User: The target is 3-dehydroquinate dehydratase from Lentilactobacillus, possibly one domain of it, and the binder is a 65-residue minibinder. Where does the starting binder sit?
Target sequence: MIDIEFNRDKKTVADLIKLAHHQHIPVILSNHDFQATPDQQTLISRFQQMAARNADIAKIAVMPQNSQDVLTLLTATTIANQKLTIPLISMSMGELGKISRITGPQFGSTLSFATVGRASAPGQLSVEDVRKSFKILN
Starting binder sequence: MDHLILAEVPPPDDRPGDVVSRIYFNGDLVAEFTEDEDGNVTVRLEDLDQVPPKARTVVLAFAAR

Backbone model:
Amino acid sequence: MIDIEFNRDKKTVADLIKLAHHQHIPVILSNHDFQATPDQQTLISRFQQMAARNADIAKIAVMPQNSQDVLTLLTATTIANQKLTIPLISMSMGELGKISRITGPQFGSTLSFATVGRASAPGQLSVEDVRKSFKILN
Amino acid sequence: MDHLILAEVPPPDDRPGDVVSRIYFNGDLVAEFTEDEDGNVTVRLEDLDQVPPKARTVVLAFAAR
């Protein structure tokens, strides 16, 4: 599979998607904001545009500045999942957004990333902790 | 609620140079990826018949080279 940043030059992204699909390679379109969380409609629109550009998977990761930003990411994911047929992956980063990494199924995110034995980044969870949390929540 | 976890796990002690990743579906191992030091990738997939279509799409996307 290939992961392409959504905000790159639109023609380049479109050419890469066509090339990947001609070679039967799945495409993830991603958007990352390491500084902030865009508003709810912006996030929904980005998911919709990723699907409209023939992504096989749409992925958004954003940095919360407060608890409302975490809710914004989760709300946008819920709404986009109701409108779209492709799988979504979303996360609110950092310690403040940690809850978004364990509540994914409840809000329409298909996959969470975890590590075993090392929490090397803020907000990252061990696979054991994520599995335990899913058993409790689901 | 159906969910995937992708995790990098420690390699086996006798192959410390391998990079090993696993995908779990609702806690059950459904895929494992091993890249050796030469860049060769081995993919082990479990039976995905019980994995819903959206989750299956994600597993298969990560399994594709």

Expert: This enzyme converts 3-dehydroquinate to 3-dehydroshikimate in the shikimate pathway. The binder's first strand, L4 to E8, pairs with the target strand running from T110 to V116. I5 and Y24 reach the target helix that holds V127, V130, R131 and F134. The binder's helix, including K54, V58, A61 and F62, covers target residues M1, P26, I28, I57, T85 and P87. The site is therefore a greasy strand and helix face, with positive charge at the target's R131 and K135. Every structure here, and every gain, loss or tie, is a computer estimate, not a laboratory measurement.

User: The first trial is L4→Q/F62→Y. How does it fare?

Expert: It scores below the starting design, which stays the parent sequence. In the parent, L4 lies on the target's T110 and L111 and pairs backbone to backbone with T110 and S112, while F62 covers the target's M1 and I28. With both substitutions the model no longer places the binder reliably, so no new contacts can be read. A polar glutamine probably suits the greasy spot at L111 poorly, but the pair doesn't show which change matters.

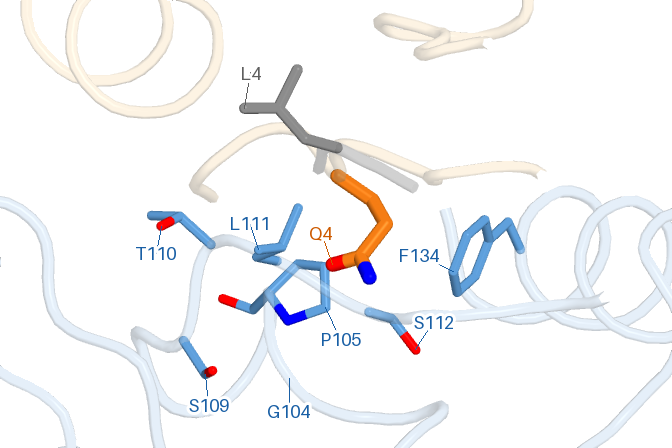
Close-up of L4→Q near the target's T110, L111 and S112, with the old side chain gray, the new one orange and the target's residues blue. Here and below, any dashes link polar atoms that lie close in one sampled model; the text goes by what most predictions agree on, which may be fewer bonds.

User: What about F62→Y/R65→Q?

Expert: Predicted binding is essentially unchanged, and the parent sequence stays. Y62, on the binder's helix, keeps F62's contacts with the target's M1 and I28 and adds L111. At the chain end, R65 only grazes M1, and so does Q65. Y24 loses its contact with the target's V127. Tyrosine keeps the aromatic ring, which may be why the position tolerates it.

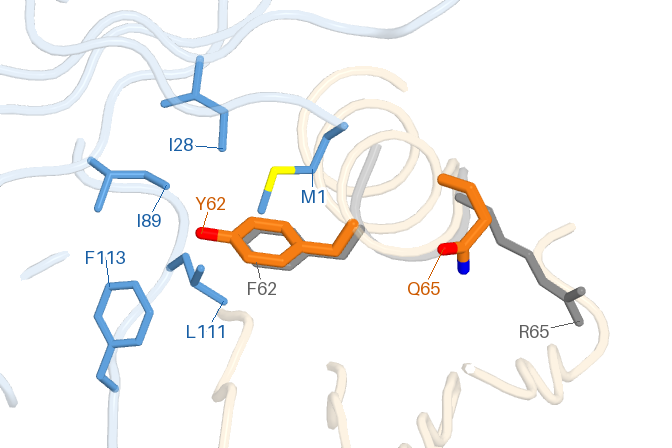
Close-up of F62→Y/R65→Q beside the target's M1, I28 and L111.

User: Next, H3→Q/K54→W?

Expert: Predicted affinity falls, so neither substitution is kept. In the parent, H3 in the leading loop rests on the target's P105 and F134. K54 on the helix hydrogen-bonds to N81 and lies along T85 and P87. The model finds no dependable placement for the double variant. Tryptophan cannot carry lysine's charge, which may cost something at N81, though the trial does not separate the two changes.

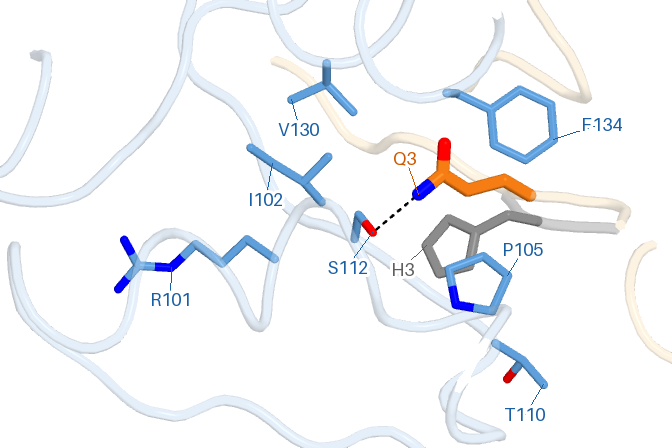
Close-up of H3→Q near the target's P105 and F134.

User: And D2→I/L4→Q?

Expert: This pair is predicted to diminish binding, and the parent sequence is unchanged. D2 makes only marginal contact with the target's P105, whereas L4 is firmly seated on T110 and L111. Again the binding arrangement becomes uncertain. Both trials with Q4 lose, which fits a need for a greasy side chain there, but each time it has a partner.

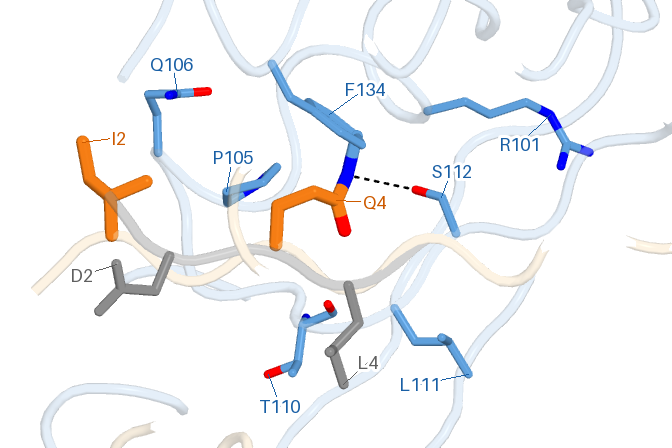
Close-up of D2→I/L4→Q around the target's P105, T110 and L111.

User: How does H3→N/I5→F do?

Expert: It comes out level with the parent sequence, which is retained. N3 keeps the target's F134, gives up P105 and picks up N138. On the first strand, I5 touches V130, R131 and F134; F5 holds R131 and F134, drops V130, and gains S112 and A114. Nearby, A7 loses A114, while V9 trades V116 for V127. Contacts gained and lost may roughly cancel.

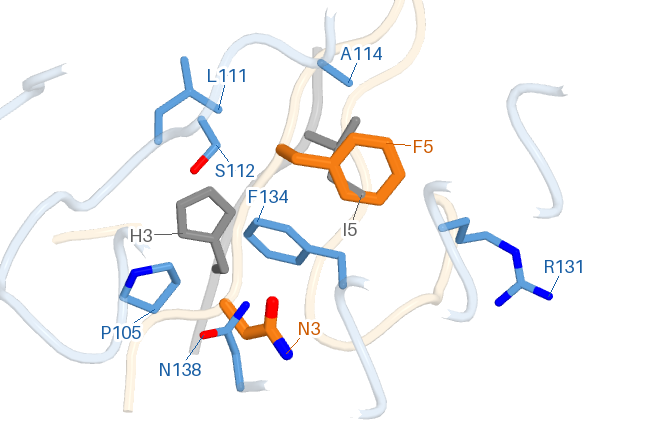
Close-up of H3→N/I5→F near the target's S112, R131, F134 and N138.

User: Then L4→S/K54→Y/V58→I?

Expert: The triple variant scores below the parent sequence and is dropped. L4 and V58 both cover the target's T110 and L111, V58 also reaches I57 and P87, and K54 holds N81. None of these contacts can be confirmed in the variant, whose modelled placement is unreliable. Serine is small and polar, so it probably leaves L4's greasy site poorly filled; the shares of Y54 and I58 are unknown.

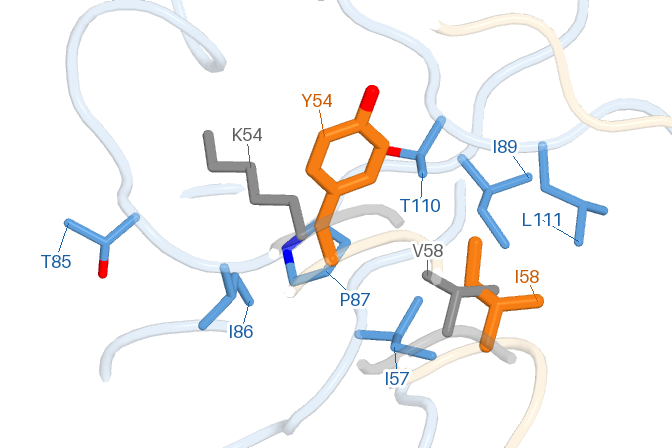
Close-up of K54→Y/V58→I, laid onto the earlier design's pose, near the target's T85, P87 and L111.

User: The next trial is P12→A/G27→D/F62→Y.

Expert: The model gives a large predicted gain, and all three substitutions enter the parent sequence. Position 12 has no steady target contact before or after. G27, in a loop, gives a backbone hydrogen bond to the target's R131; D27 sits loosely by R131 and K135. Y62 again adds L111 to M1 and I28, and T57 gains I57, but K54 loses its hydrogen bond to N81 and A64 loses P26. An acid beside two basic residues is a plausible help. F62→Y made no difference when paired with R65→Q, yet no trial isolates the cause here.

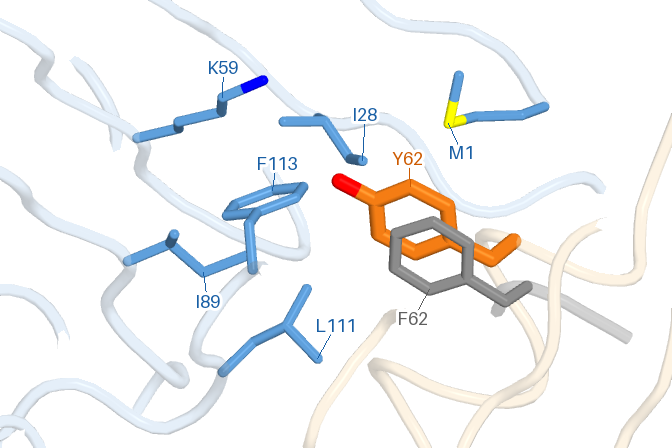
Close-up of F62→Y with the target's M1, I28 and L111.

User: With A12, D27 and Y62 in place, what does I5→V/Y24→L/R65→Y do?

Expert: Predicted binding is far weaker, and the parent sequence stays. I5 had lain against the target's V130 and F134, and Y24, on the second strand, against V127 and R131. The model loses confidence in how the variant docks. Valine is smaller than isoleucine, and leucine lacks tyrosine's aromatic ring, so the helix face may be less well covered. The effect of Y65 cannot be separated.

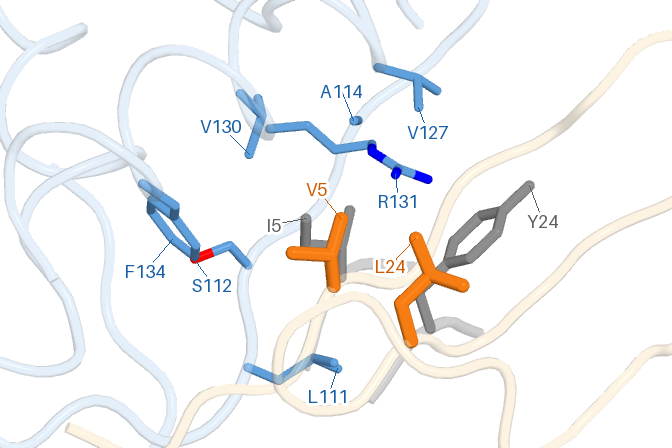
Close-up of I5→V/Y24→L by the target's V127, V130, R131 and F134.

User: What happens with I5→L/V9→P?

Expert: Predicted affinity rises, and L5 and P9 join the parent sequence. L5 keeps the target's V130 and F134 and adds S112, F113 and R131. P9, just past the strand, touches V116 more lightly than V9 did. D27 now forms a salt bridge with R131, although L4 loses its backbone bond to T110, Y24 loses V127 and T57 loses I57. The wider greasy contact of L5 may contribute, but P9 arrived with it.

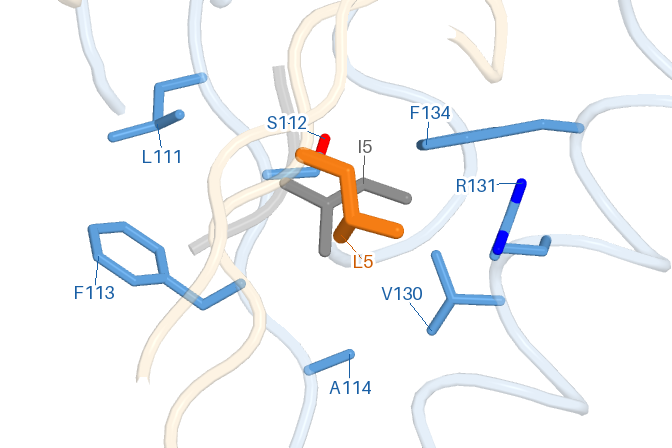
Close-up of I5→L among the target's S112, F113, V130, R131 and F134.

User: Now D2→S/Y62→L?

Expert: A large predicted loss; neither change is carried forward. S2 touches the target's P105 as faintly as D2 did. L62 keeps M1 but gives up I28 and L111, and L5 loses F134. Some contacts appear, with L4 bonding to T110 again and D27 reaching K135 as a salt bridge. Losing the aromatic ring at 62 may outweigh them, though S2 could share the blame.

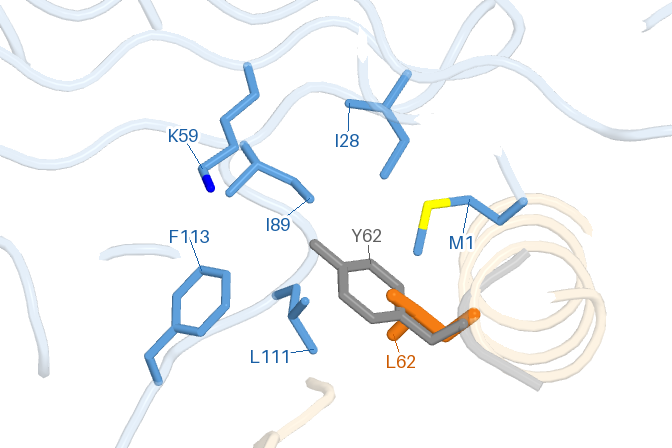
Close-up of Y62→L near the target's M1, I28 and L111.

User: And H3→F/L6→N/D27→P?

Expert: It scores far below the parent sequence, which stands. L6 sits mid-strand, covering the target's L111 and F113 and pairing by backbone with S112 and A114, while D27 holds R131 by a salt bridge and a backbone hydrogen bond. The variant has no trustworthy modelled arrangement. N6 puts a polar group in a greasy place and P27 removes a negative charge, so either could hurt; the trial doesn't rank them.

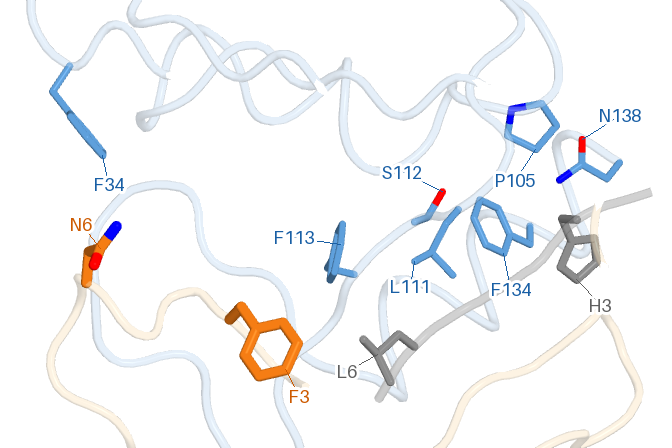
Close-up of H3→F/L6→N, laid onto the earlier design's pose, near the target's P105, L111, F113 and F134.

User: How about H3→F/L5→I/Y62→F?

Expert: Predicted binding is much weaker, so the parent sequence is kept. Yet F3 touches more of the target than H3 did, reaching G104, T110, L111 and S112 as well as P105 and F134. I5 drops S112 and F113 while keeping V130, R131 and F134. F62 holds M1 and I28 but swaps L111 for F113. L4 and Y24 even gain contacts, with T110 and V127. The contacts do not account for so large a drop.

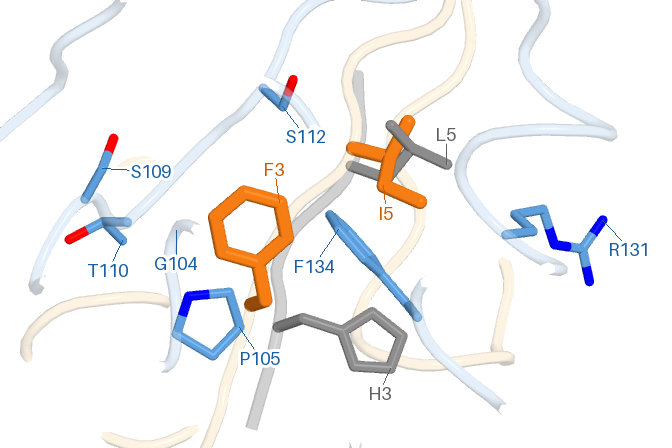
Close-up of H3→F/L5→I near the target's P105, T110, S112 and F134.

User: Next is L6→Q/A7→Q.

Expert: The pair is predicted to diminish binding greatly, and it is discarded. L6 covers the target's L111 and F113, and its neighbor A7 rests on V127. With two glutamines the model cannot settle on a binding arrangement. Both new side chains are polar and face greasy target residues, a likely reason for the loss, but it can't be divided between them.

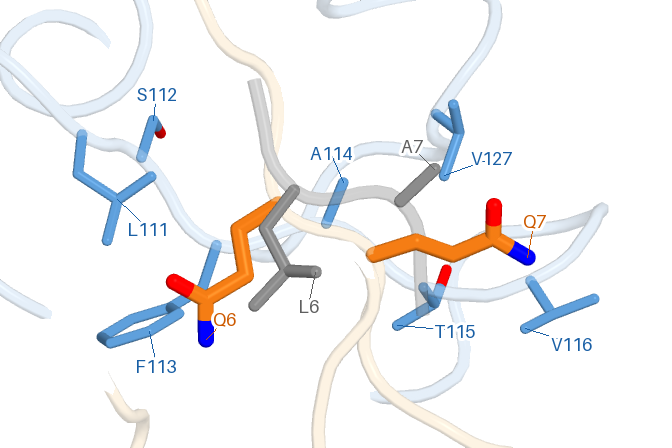
Close-up of L6→Q/A7→Q near the target's L111, F113 and V127.

User: What does A55→Q/A64→Q do?

Expert: It scores above the parent sequence, and both glutamines are carried forward. On the helix, A55 barely meets the target's T110, while Q55 makes full contact. Near the chain end, Q64 keeps the backbone pairing with M1 and adds P26. H3 also gains N138, and K54 loses T85. Longer side chains probably reach more of the target here, though the two changes are not tested apart.

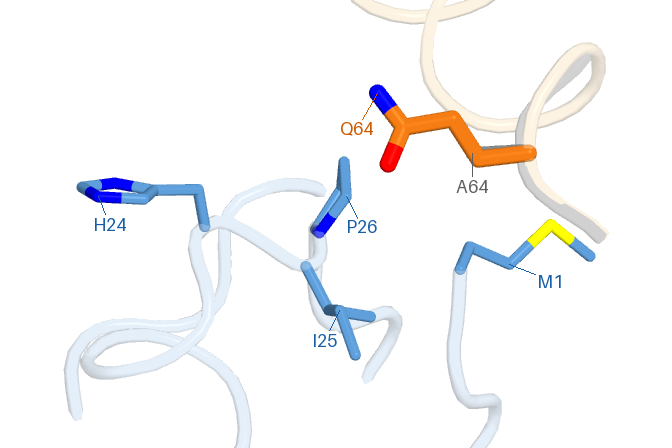
Close-up of A64→Q near the target's M1, I25 and P26.

User: Then L4→Y/Y62→F/R65→Q?

Expert: Predicted affinity drops sharply; the parent sequence holds. L4 was seated on the target's T110 and L111, Y62 on M1, I28 and L111, and R65 on M1. The variant's placement is too uncertain to show what replaces them. Bulky Y4 may not fit where leucine did. Q65 was harmless beside F62→Y, but that does not settle its role here.

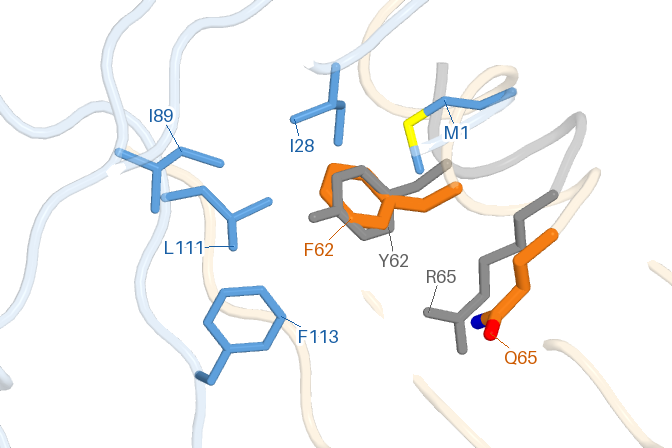
Close-up of Y62→F/R65→Q by the target's M1, I28 and L111.

User: And E8→A/A61→Y?

Expert: Another large predicted loss, and neither substitution is kept. A8 retains both backbone hydrogen bonds of E8, to the target's A114 and V116. Y61, on the helix, still meets P26 and adds D56 and I57. D27 gains a salt bridge with K135, while M1 of the binder loses N138 and T57 loses P87. These shifts look too small to explain the result, so the cause stays open.

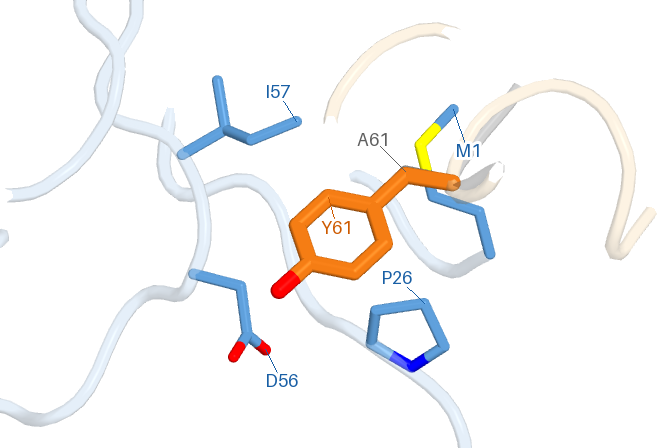
Close-up of A61→Y near the target's P26, D56 and I57.

User: What about M1→Y/L6→A?

Expert: This variant scores below the parent sequence and is set aside. Y1 touches the same target residues as the binder's M1: P105, Q106 and N138. A6 still reaches L111 and F113 and keeps its backbone bonds to S112 and A114. Only P10's contact with T115 disappears. Alanine is much smaller than leucine, so it may cover the greasy patch less fully even with the same neighbors.

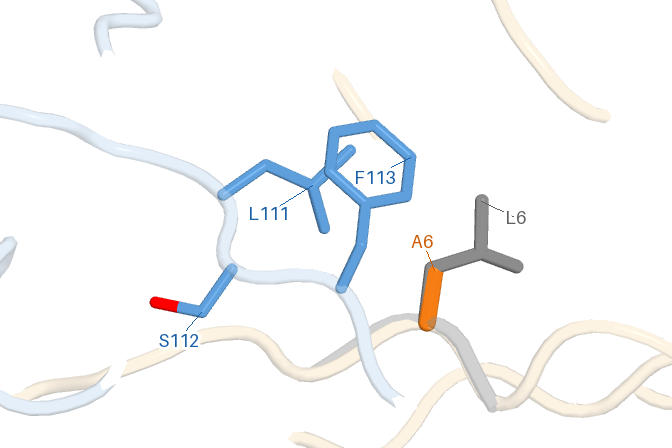
Close-up of L6→A beside the target's L111, S112 and F113.

User: Now E8→P/R65→Q?

Expert: Predicted binding is weaker, and the parent sequence remains. E8's backbone hydrogen bonds to the target's A114 and V116 vanish, and P8 instead lies against V116 and V127. L6 loses L111, P10 loses T115, and Q65 touches M1 more lightly than R65. D27 does gain a salt bridge with K135. Proline lacks the backbone N-H used in strand pairing, a likely reason for the loss.

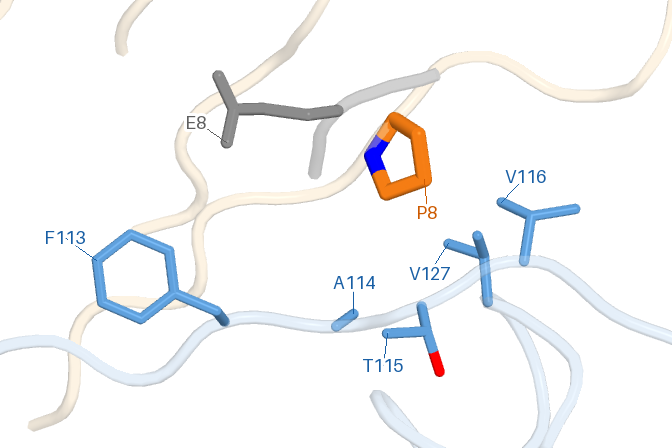
Close-up of E8→P near the target's A114, V116 and V127.

User: And I23→M/R65→Q?

Expert: The model predicts a gain, and M23 and Q65 enter the parent sequence. I23, on the second strand, has no steady target contact; M23 just reaches L111. Q65 again has a lighter hold on M1 than R65. Elsewhere T57 gains I57 and Q64 gains I25. These small additions may help, but neither substitution can claim the result alone.

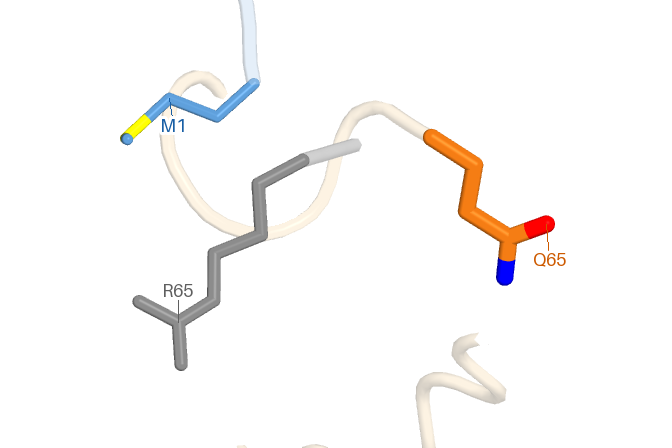
Close-up of R65→Q beside the target's M1.

User: Which design is the overall best, then?

Expert: It is the current parent sequence, predicted to bind far better than the start. It carries I5→L, V9→P, P12→A, I23→M, G27→D, A55→Q, F62→Y, A64→Q and R65→Q. Whether it binds in reality is unknown.
Final binder sequence: MDHLLLAEPPPADDRPGDVVSRMYFNDDLVAEFTEDEDGNVTVRLEDLDQVPPKQRTVVLAYAQQ

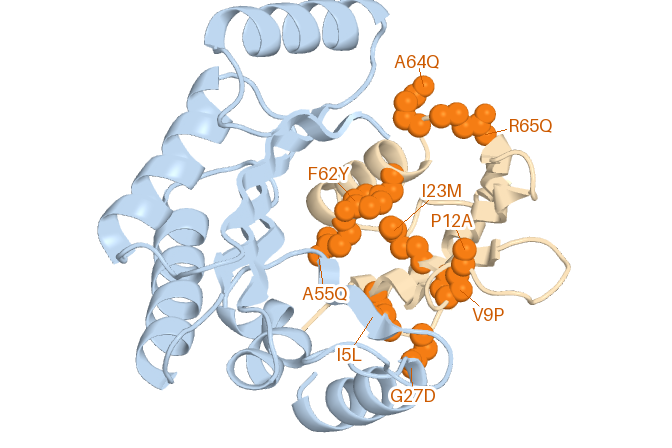
The whole final complex, with the target pale blue, the binder pale orange and the side chains that differ from the start as orange spheres.

User: What does this target want from a binder?

Expert: The predictions favor a greasy first strand that pairs by backbone with the target's S112, A114 and V116. Leucine suits positions 4 and 6: every replacement tried there, whether polar, small or bulky, sits in a losing variant. Position 5 also wants a greasy side chain. Leucine came with a gain and phenylalanine with a tie, while valine and a return to isoleucine came with losses. Small A7 is worth keeping by V127, and proline at 8 is best avoided because it costs strand pairing.

Near R131 and K135, an acid at 27 is favored, and Y24 is worth keeping against R131. On the helix, keep K54 by N81 and P87, V58 over I57 and L111, and small A61 by P26. Position 62 wants an aromatic ring, with tyrosine the best supported, to cover M1, I28 and L111. Glutamines at 55 and 64 appear to add useful reach. H3 is a reasonable default, since asparagine ties there while glutamine and phenylalanine appear in losses. Position 65 matters less clearly: glutamine turns up in a tie, in losses and in a gain.

Most of these substitutions were tried in company, so these are leanings, not proofs. Added contacts are no guarantee either, as F3 and Y61 both show.